Side-chain replacements in a nanobody directed at a SnoaL-like polyketide cyclase

The target is a SnoaL-like polyketide cyclase from Pseudomonadota.

Target sequence: MSDNANIQLARRWFEDVWNRRHDATVHELLHAEAVGHLEGADVHGVNEFLAARAALLGAFPDLRVTLESVIGQGDDVVVRWSATATHRGADLGLAPSNRAVGFRGISWFRFADGRIVEGWDAWNQGGLLASLQAVA

Starting nanobody, numbered sequentially: QVQLQESGGGLVQAGGSLRLSCAASGITGYVIAMAWYRQTPGKQRERIAIINFLGIRKYVDSVKGRFTISRDDAKNTMYLQMNSLIPEDTAVYYCNLVTRGSSDSETFWGRGTQVTVSS

Here is the predicted structure of the unmutated complex.
Amino acid sequence: MSDNANIQLARRWFEDVWNRRHDATVHELLHAEAVGHLEGADVHGVNEFLAARAALLGAFPDLRVTLESVIGQGDDVVVRWSATATHRGADLGLAPSNRAVGFRGISWFRFADGRIVEGWDAWNQGGLLASLQAVA
Amino acid sequence: QVQLQESGGGLVQAGGSLRLSCAASGITGYVIAMAWYRQTPGKQRERIAIINFLGIRKYVDSVKGRFTISRDDAKNTMYLQMNSLIPEDTAVYYCNLVTRGSSDSETFWGRGTQVTVSS
């Protein structure tokens, strides 16, 4: 798959999966045995990804991701992104604070045959924690 | 069946330390949060520490700086490191787990472990 094709798939992943919540794209783009290396836990396959997304969207139902930069080479695409949300849901095990939050990160995708087979996330969790802890 | 097993409780002198463990088995769905609660006789059960799947940790003021929650995902085990214990920390400590499927969440409790802090 060309660098441009994988870049377009990564852009579609964020727009469809995270911004539009389009489940069909998850089944289309995520390999059945894909591994996502999230903060604190790995996520294996489509069903675990969908549950992890549901947990995050349960806390932040208005989550919006903006892609700041996307670069790719061969089977790899790296995305620098930012996100905004409001903490309105209880799914984090915390009472909703109704605070606006923002954070930023980098996601690394590895593709095979037009599907994501592995991903790595790094993001500024400290900034999110500071936003949530600033409630008085 | 999800089961939570606490361990590490007991009697300790004021100023001492204990480490509680909570081993989880039989988990279905995605773990979204784990927490420690405590309860003294005649009072409502109080959540004192929580860690969620994003690694965000939160503590009540009475334990902040003294207690640390952590987890080991490879072992499905959560810990509470309790330092600088005072008699007011005497309570039954409960492990709590929240999981999420595609549309709902479930909450599970351990049986509790007693912590007694003597002067």

Every structure and binding outcome described here is computed, not measured.

1. The first candidate changes the binder's Y to K at position 30 (CDR1) and S to A at position 102 (CDR3), and is predicted to bind better. Y30 lies against target V43, A51, A52 and A55, whereas K30 hydrogen-bonds to the target's D42 backbone and meets E48, an acidic neighborhood that plausibly suits lysine. Position 102 loses a marginal contact with target A54, and binder F53 exchanges target L56 for L38 and A52. This becomes the working design.

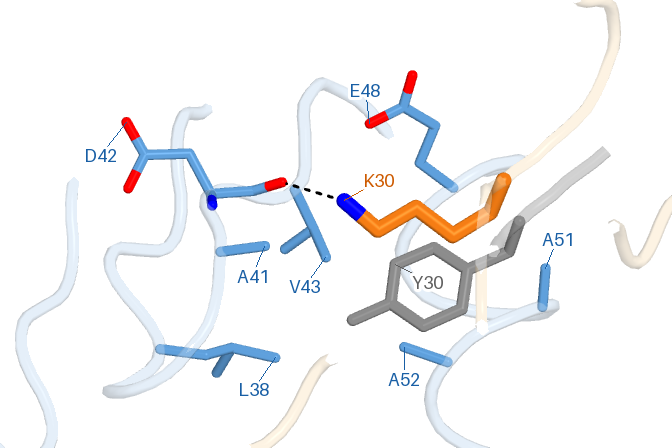
Y to K at position 30 near target D42, V43 and E48, with the old side chain gray, the new one orange and target residues blue. Throughout, dashed lines are the polar contacts of just the one model drawn; the text goes by what most predictions agree on, which may be fewer bonds.

2. Replacing I with P at position 50 and I with V at position 56, both in CDR2, has a strongly negative predicted effect. The isoleucines rest on target G93 and L129, respectively, and the candidate cannot be placed reliably. Proline may distort the backbone, and valine may fall short of the target helix.

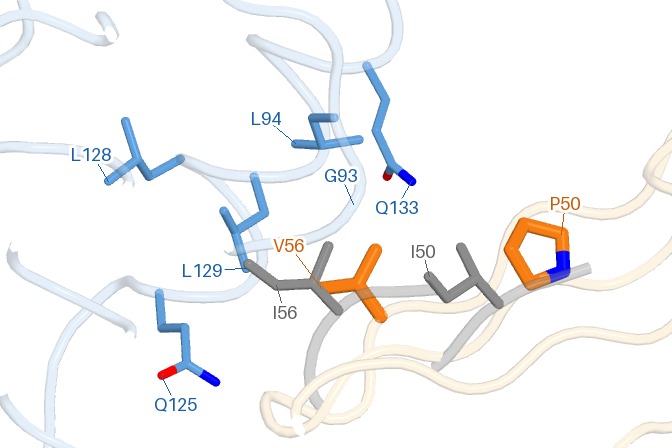
I to P at position 50 and I to V at position 56, with target G93 and L129.

3. With F to Y at position 53 and G to S at position 55 in CDR2, the nanobody is predicted to bind far worse. In the working design, F53 sits among target L38, A52, A55 and L92, while G55 grazes target G40 and Q125. No dependable binding geometry remains, perhaps because these close quarters accommodate added hydroxyl groups poorly.

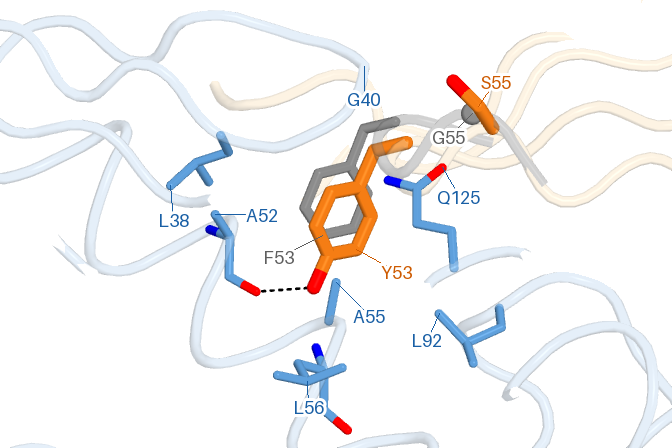
F to Y at position 53 and G to S at position 55, with target L38, G40 and L92.

4. F to L at position 53 and L to V at position 54 are together predicted to destabilize the complex greatly. The original L54 contacts target L92 and W123 and hydrogen-bonds through its backbone to Q125. Both new side chains are nonpolar but smaller, and the arrangement becomes uncertain, suggesting that hydrophobicity without the matching shape is insufficient.

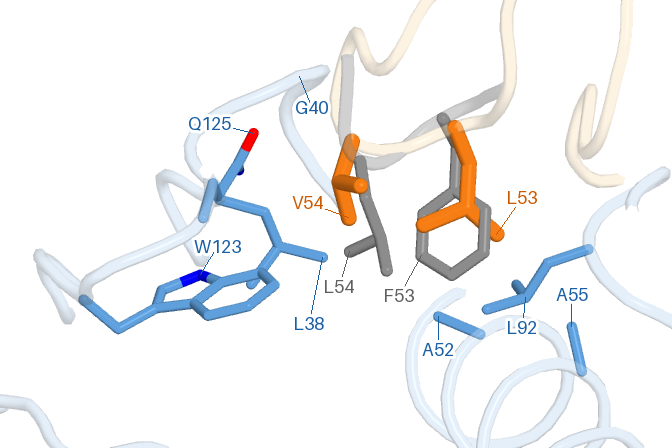
F to L at position 53 and L to V at position 54, overlaid on the earlier pose near target L38, L92 and W123.

5. This candidate carries L to Q at position 54 and K to R at position 58, both in CDR2, and the predicted effect is strongly negative. Its contacts cannot be assigned with confidence. Glutamine would bring a polar amide to target L92 and W123, a likely cost, although the change beside target L94, which K58 touches, may also contribute.

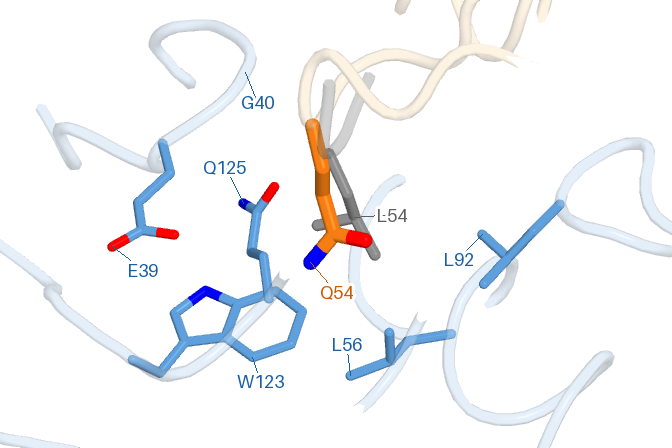
L to Q at position 54, overlaid on the earlier pose near target L92, W123 and Q125.

6. Pairing F to Y at position 53 with I to V at position 56 gives a candidate predicted to bind much worse. It finds no convincing placement. Each replacement has already fared badly with another partner, but neither appears alone, so a hydroxyl near target A52 and L92 and a shorter reach toward L129 both remain possible causes.

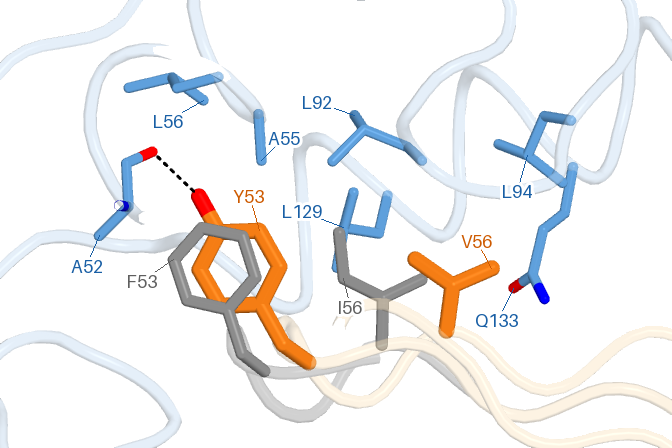
F to Y at position 53 and I to V at position 56, with target A52, L92 and L129.

7. F to Y at position 53, now with L to F at position 54, is predicted to destabilize the complex severely. The binding mode is again unresolved. Both side chains grow and might crowd target L92, which their predecessors share. The working design remains candidate 1.

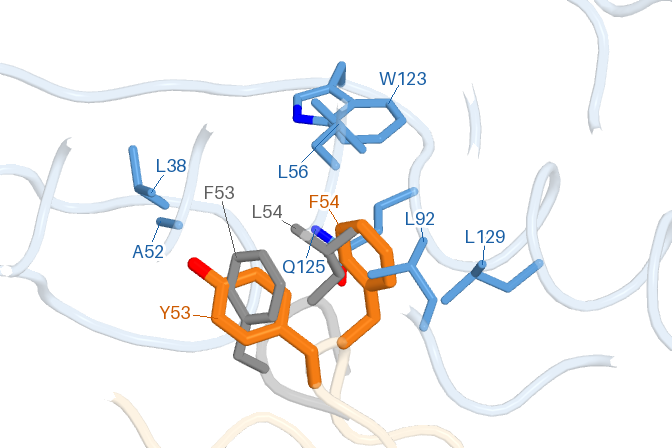
F to Y at position 53 and L to F at position 54, with target L38, L92 and W123.

8. For R to D at position 57 (CDR2) and R to F at position 100 (CDR3), the predicted effect is strongly negative. R57 only brushes target L129, but R100 lies along target A51 and A54 and forms a salt bridge with D91. Phenylalanine cannot supply that charge pairing, a plausible liability, though there is no trustworthy model of the new contacts.

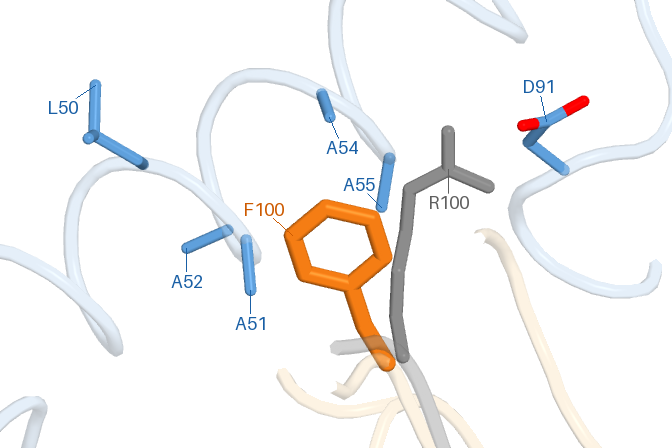
R to F at position 100, overlaid on the earlier pose near target A51, A54 and D91.

9. A to I at position 33 (CDR1) and R to K at position 100 are predicted to stabilize the complex. A33 has no consistent partner, whereas I33 reaches target loop residues L92 and G93. K100 preserves the salt bridge to target D91 and lies against A54 and A55. Added nonpolar contact with the charge conserved may explain the gain, and both replacements enter the working design.

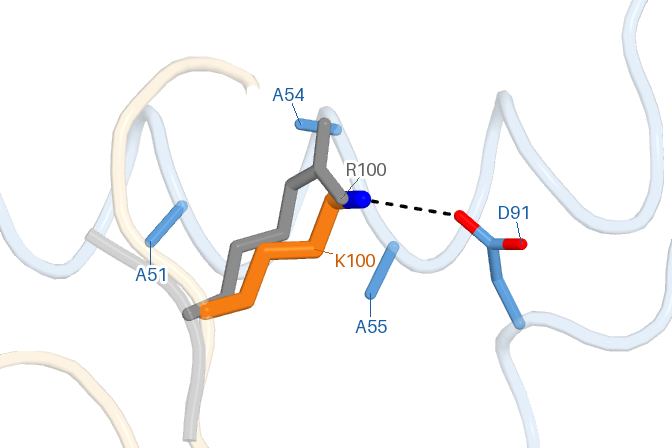
R to K at position 100, with target A54, A55 and D91.

10. The candidate with K to E at position 58 and G to T at position 101 (CDR3) is predicted to bind better. Position 58 touches target L94 with either charge, and position 101 stays at the fringe of target A51 and A54. Binder K100 gains packing against target D91, while binder D73 leaves target A41. These small shifts do not clearly explain the result. Both replacements are kept.

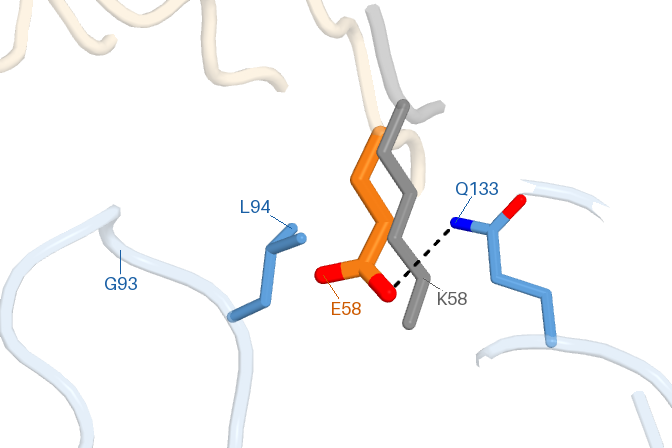
K to E at position 58, with target G93, L94 and Q133.

11. Changing I to Q at position 33 and R to I at position 57 has a negative predicted effect. Q33 trades isoleucine's packing against target L92 and G93 for a hydrogen bond to the G93 backbone, and position 57 loses a glancing contact with target Q133. The new bond may not repay the lost nonpolar contact. The working design is unchanged.

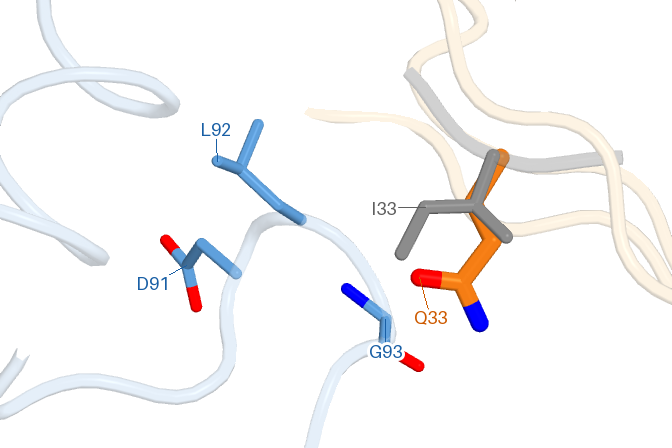
I to Q at position 33, with target D91, L92 and G93.

12. G to H at position 29 (CDR1) and I to W at position 56 are predicted to stabilize the complex. Position 29 has no lasting target contact in either form. Where I56 meets target L94 and L129, W56 also covers L92, L128 and L132 and hydrogen-bonds to Q125. The broad indole ring seems suited to this leucine cluster, although it is not tested alone. The backbone of binder R57 gains a hydrogen bond to target Q133, and binder F53 loses target A55. Both replacements are carried forward.

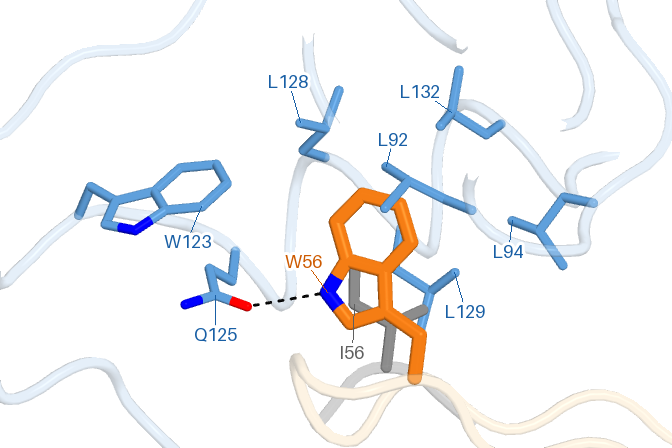
I to W at position 56, with target L92, L94, Q125, L128, L129 and L132.

13. With N to G at position 52 (CDR2) and L to I at position 54, the nanobody is predicted to bind far worse. N52 hydrogen-bonds to the backbone of target L92, which glycine scarcely reaches. I54 keeps target L92 and adds contact and a backbone hydrogen bond with Q125, but binder I33 and K100 lose packing against target G93 and D91, respectively. The hold on this target loop appears to loosen.

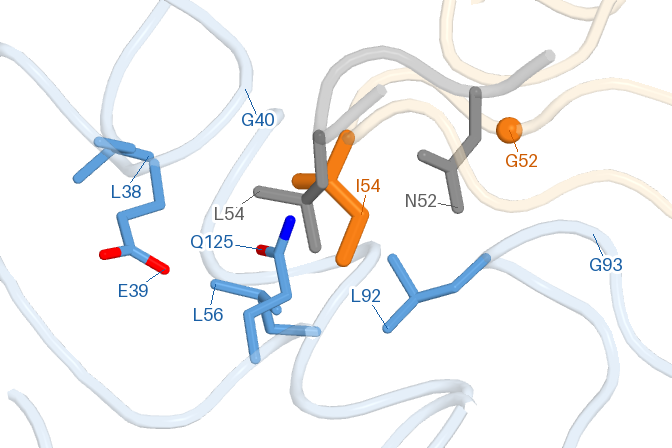
N to G at position 52 and L to I at position 54, with target L92, G93 and Q125.

14. The predicted effect of K to R at position 30 with K to I at position 100 is strongly negative. R30 retains lysine's hydrogen bond to target D42 and salt bridge with E48. I100 still lies on the target's alanine-rich helix but loses the salt bridge to D91, and binder R71 loses its hydrogen bond to target G40. As in candidate 8, the missing charge at position 100 is a likely but unisolated cause.

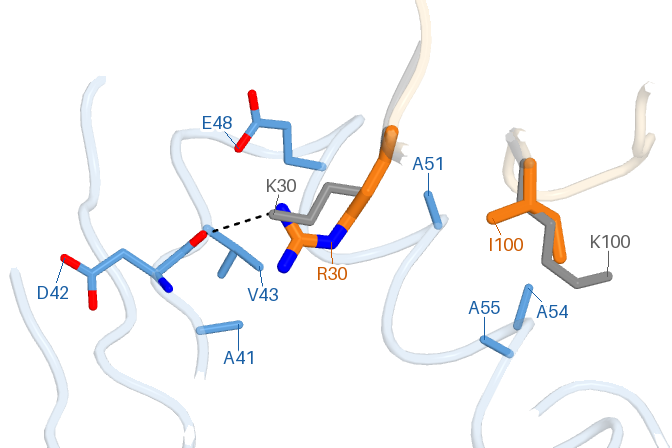
K to R at position 30 and K to I at position 100, with target D42, E48, A54 and A55.

15. N to S at position 52, combined with L to I at position 54, is predicted to destabilize the complex. S52 touches target L92 without asparagine's hydrogen bond. I54 again engages target Q125, while binder W56 loses its bond to that residue and binder K100 loses packing against target D91. The penalty is milder than in candidate 13, which differs only at position 52, so serine may preserve some support that glycine cannot. Neither replacement is adopted.

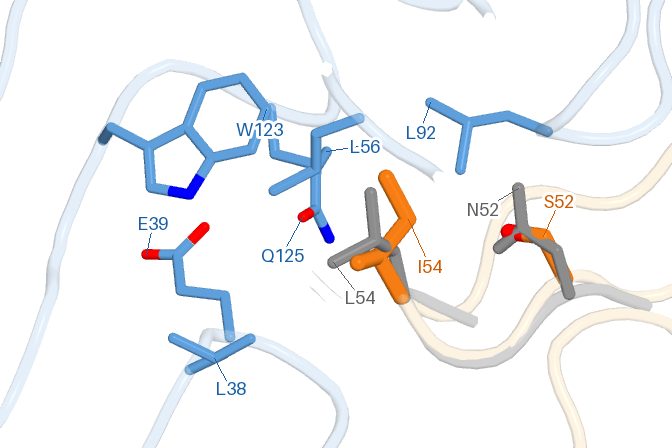
N to S at position 52 and L to I at position 54, with target L92, W123 and Q125.

The best design is candidate 12, which includes the replacements from candidates 1, 9 and 10. It has a confidently modelled interface and is predicted to bind far better than the starting nanobody.

Final sequence: QVQLQESGGGLVQAGGSLRLSCAASGITHKVIIMAWYRQTPGKQRERIAIINFLGWREYVDSVKGRFTISRDDAKNTMYLQMNSLIPEDTAVYYCNLVTKTASDSETFWGRGTQVTVSS

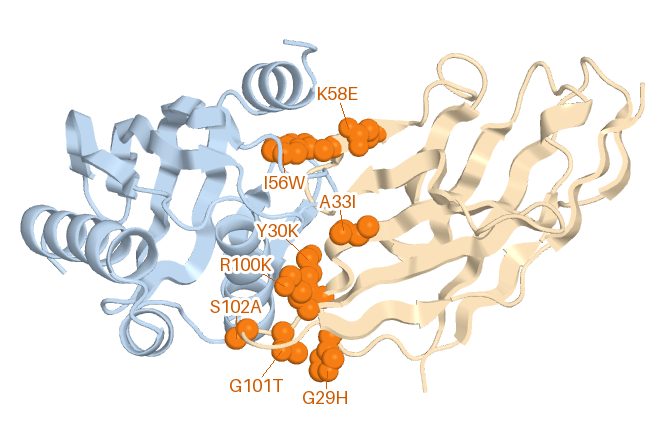
The final complex, with the target pale blue, the binder pale orange and side chains that differ from the start as orange spheres.

The predictions favor a binder that surrounds the target's D91 to L94 loop with fitted nonpolar side chains and extends onto the neighboring helices. On the binder, this means isoleucine at 33, phenylalanine at 53 and leucine at 54 around target L92, with tryptophan at 56 spanning to target L128, L129 and L132. The favored polar anchors are asparagine at 52 for the target's L92 backbone, lysine at 30 for target D42 and E48, and a positive side chain at 100 for target D91.

Because the replacements come in pairs, these individual preferences are largely inferred. With that limit, the predictions argue against removing the charge at binder position 100, shortening 52 or 56, adding polarity at 33, 53 or 54, and placing proline at 50. At 53 and 54, even conservative replacements occur only in candidates predicted to bind worse.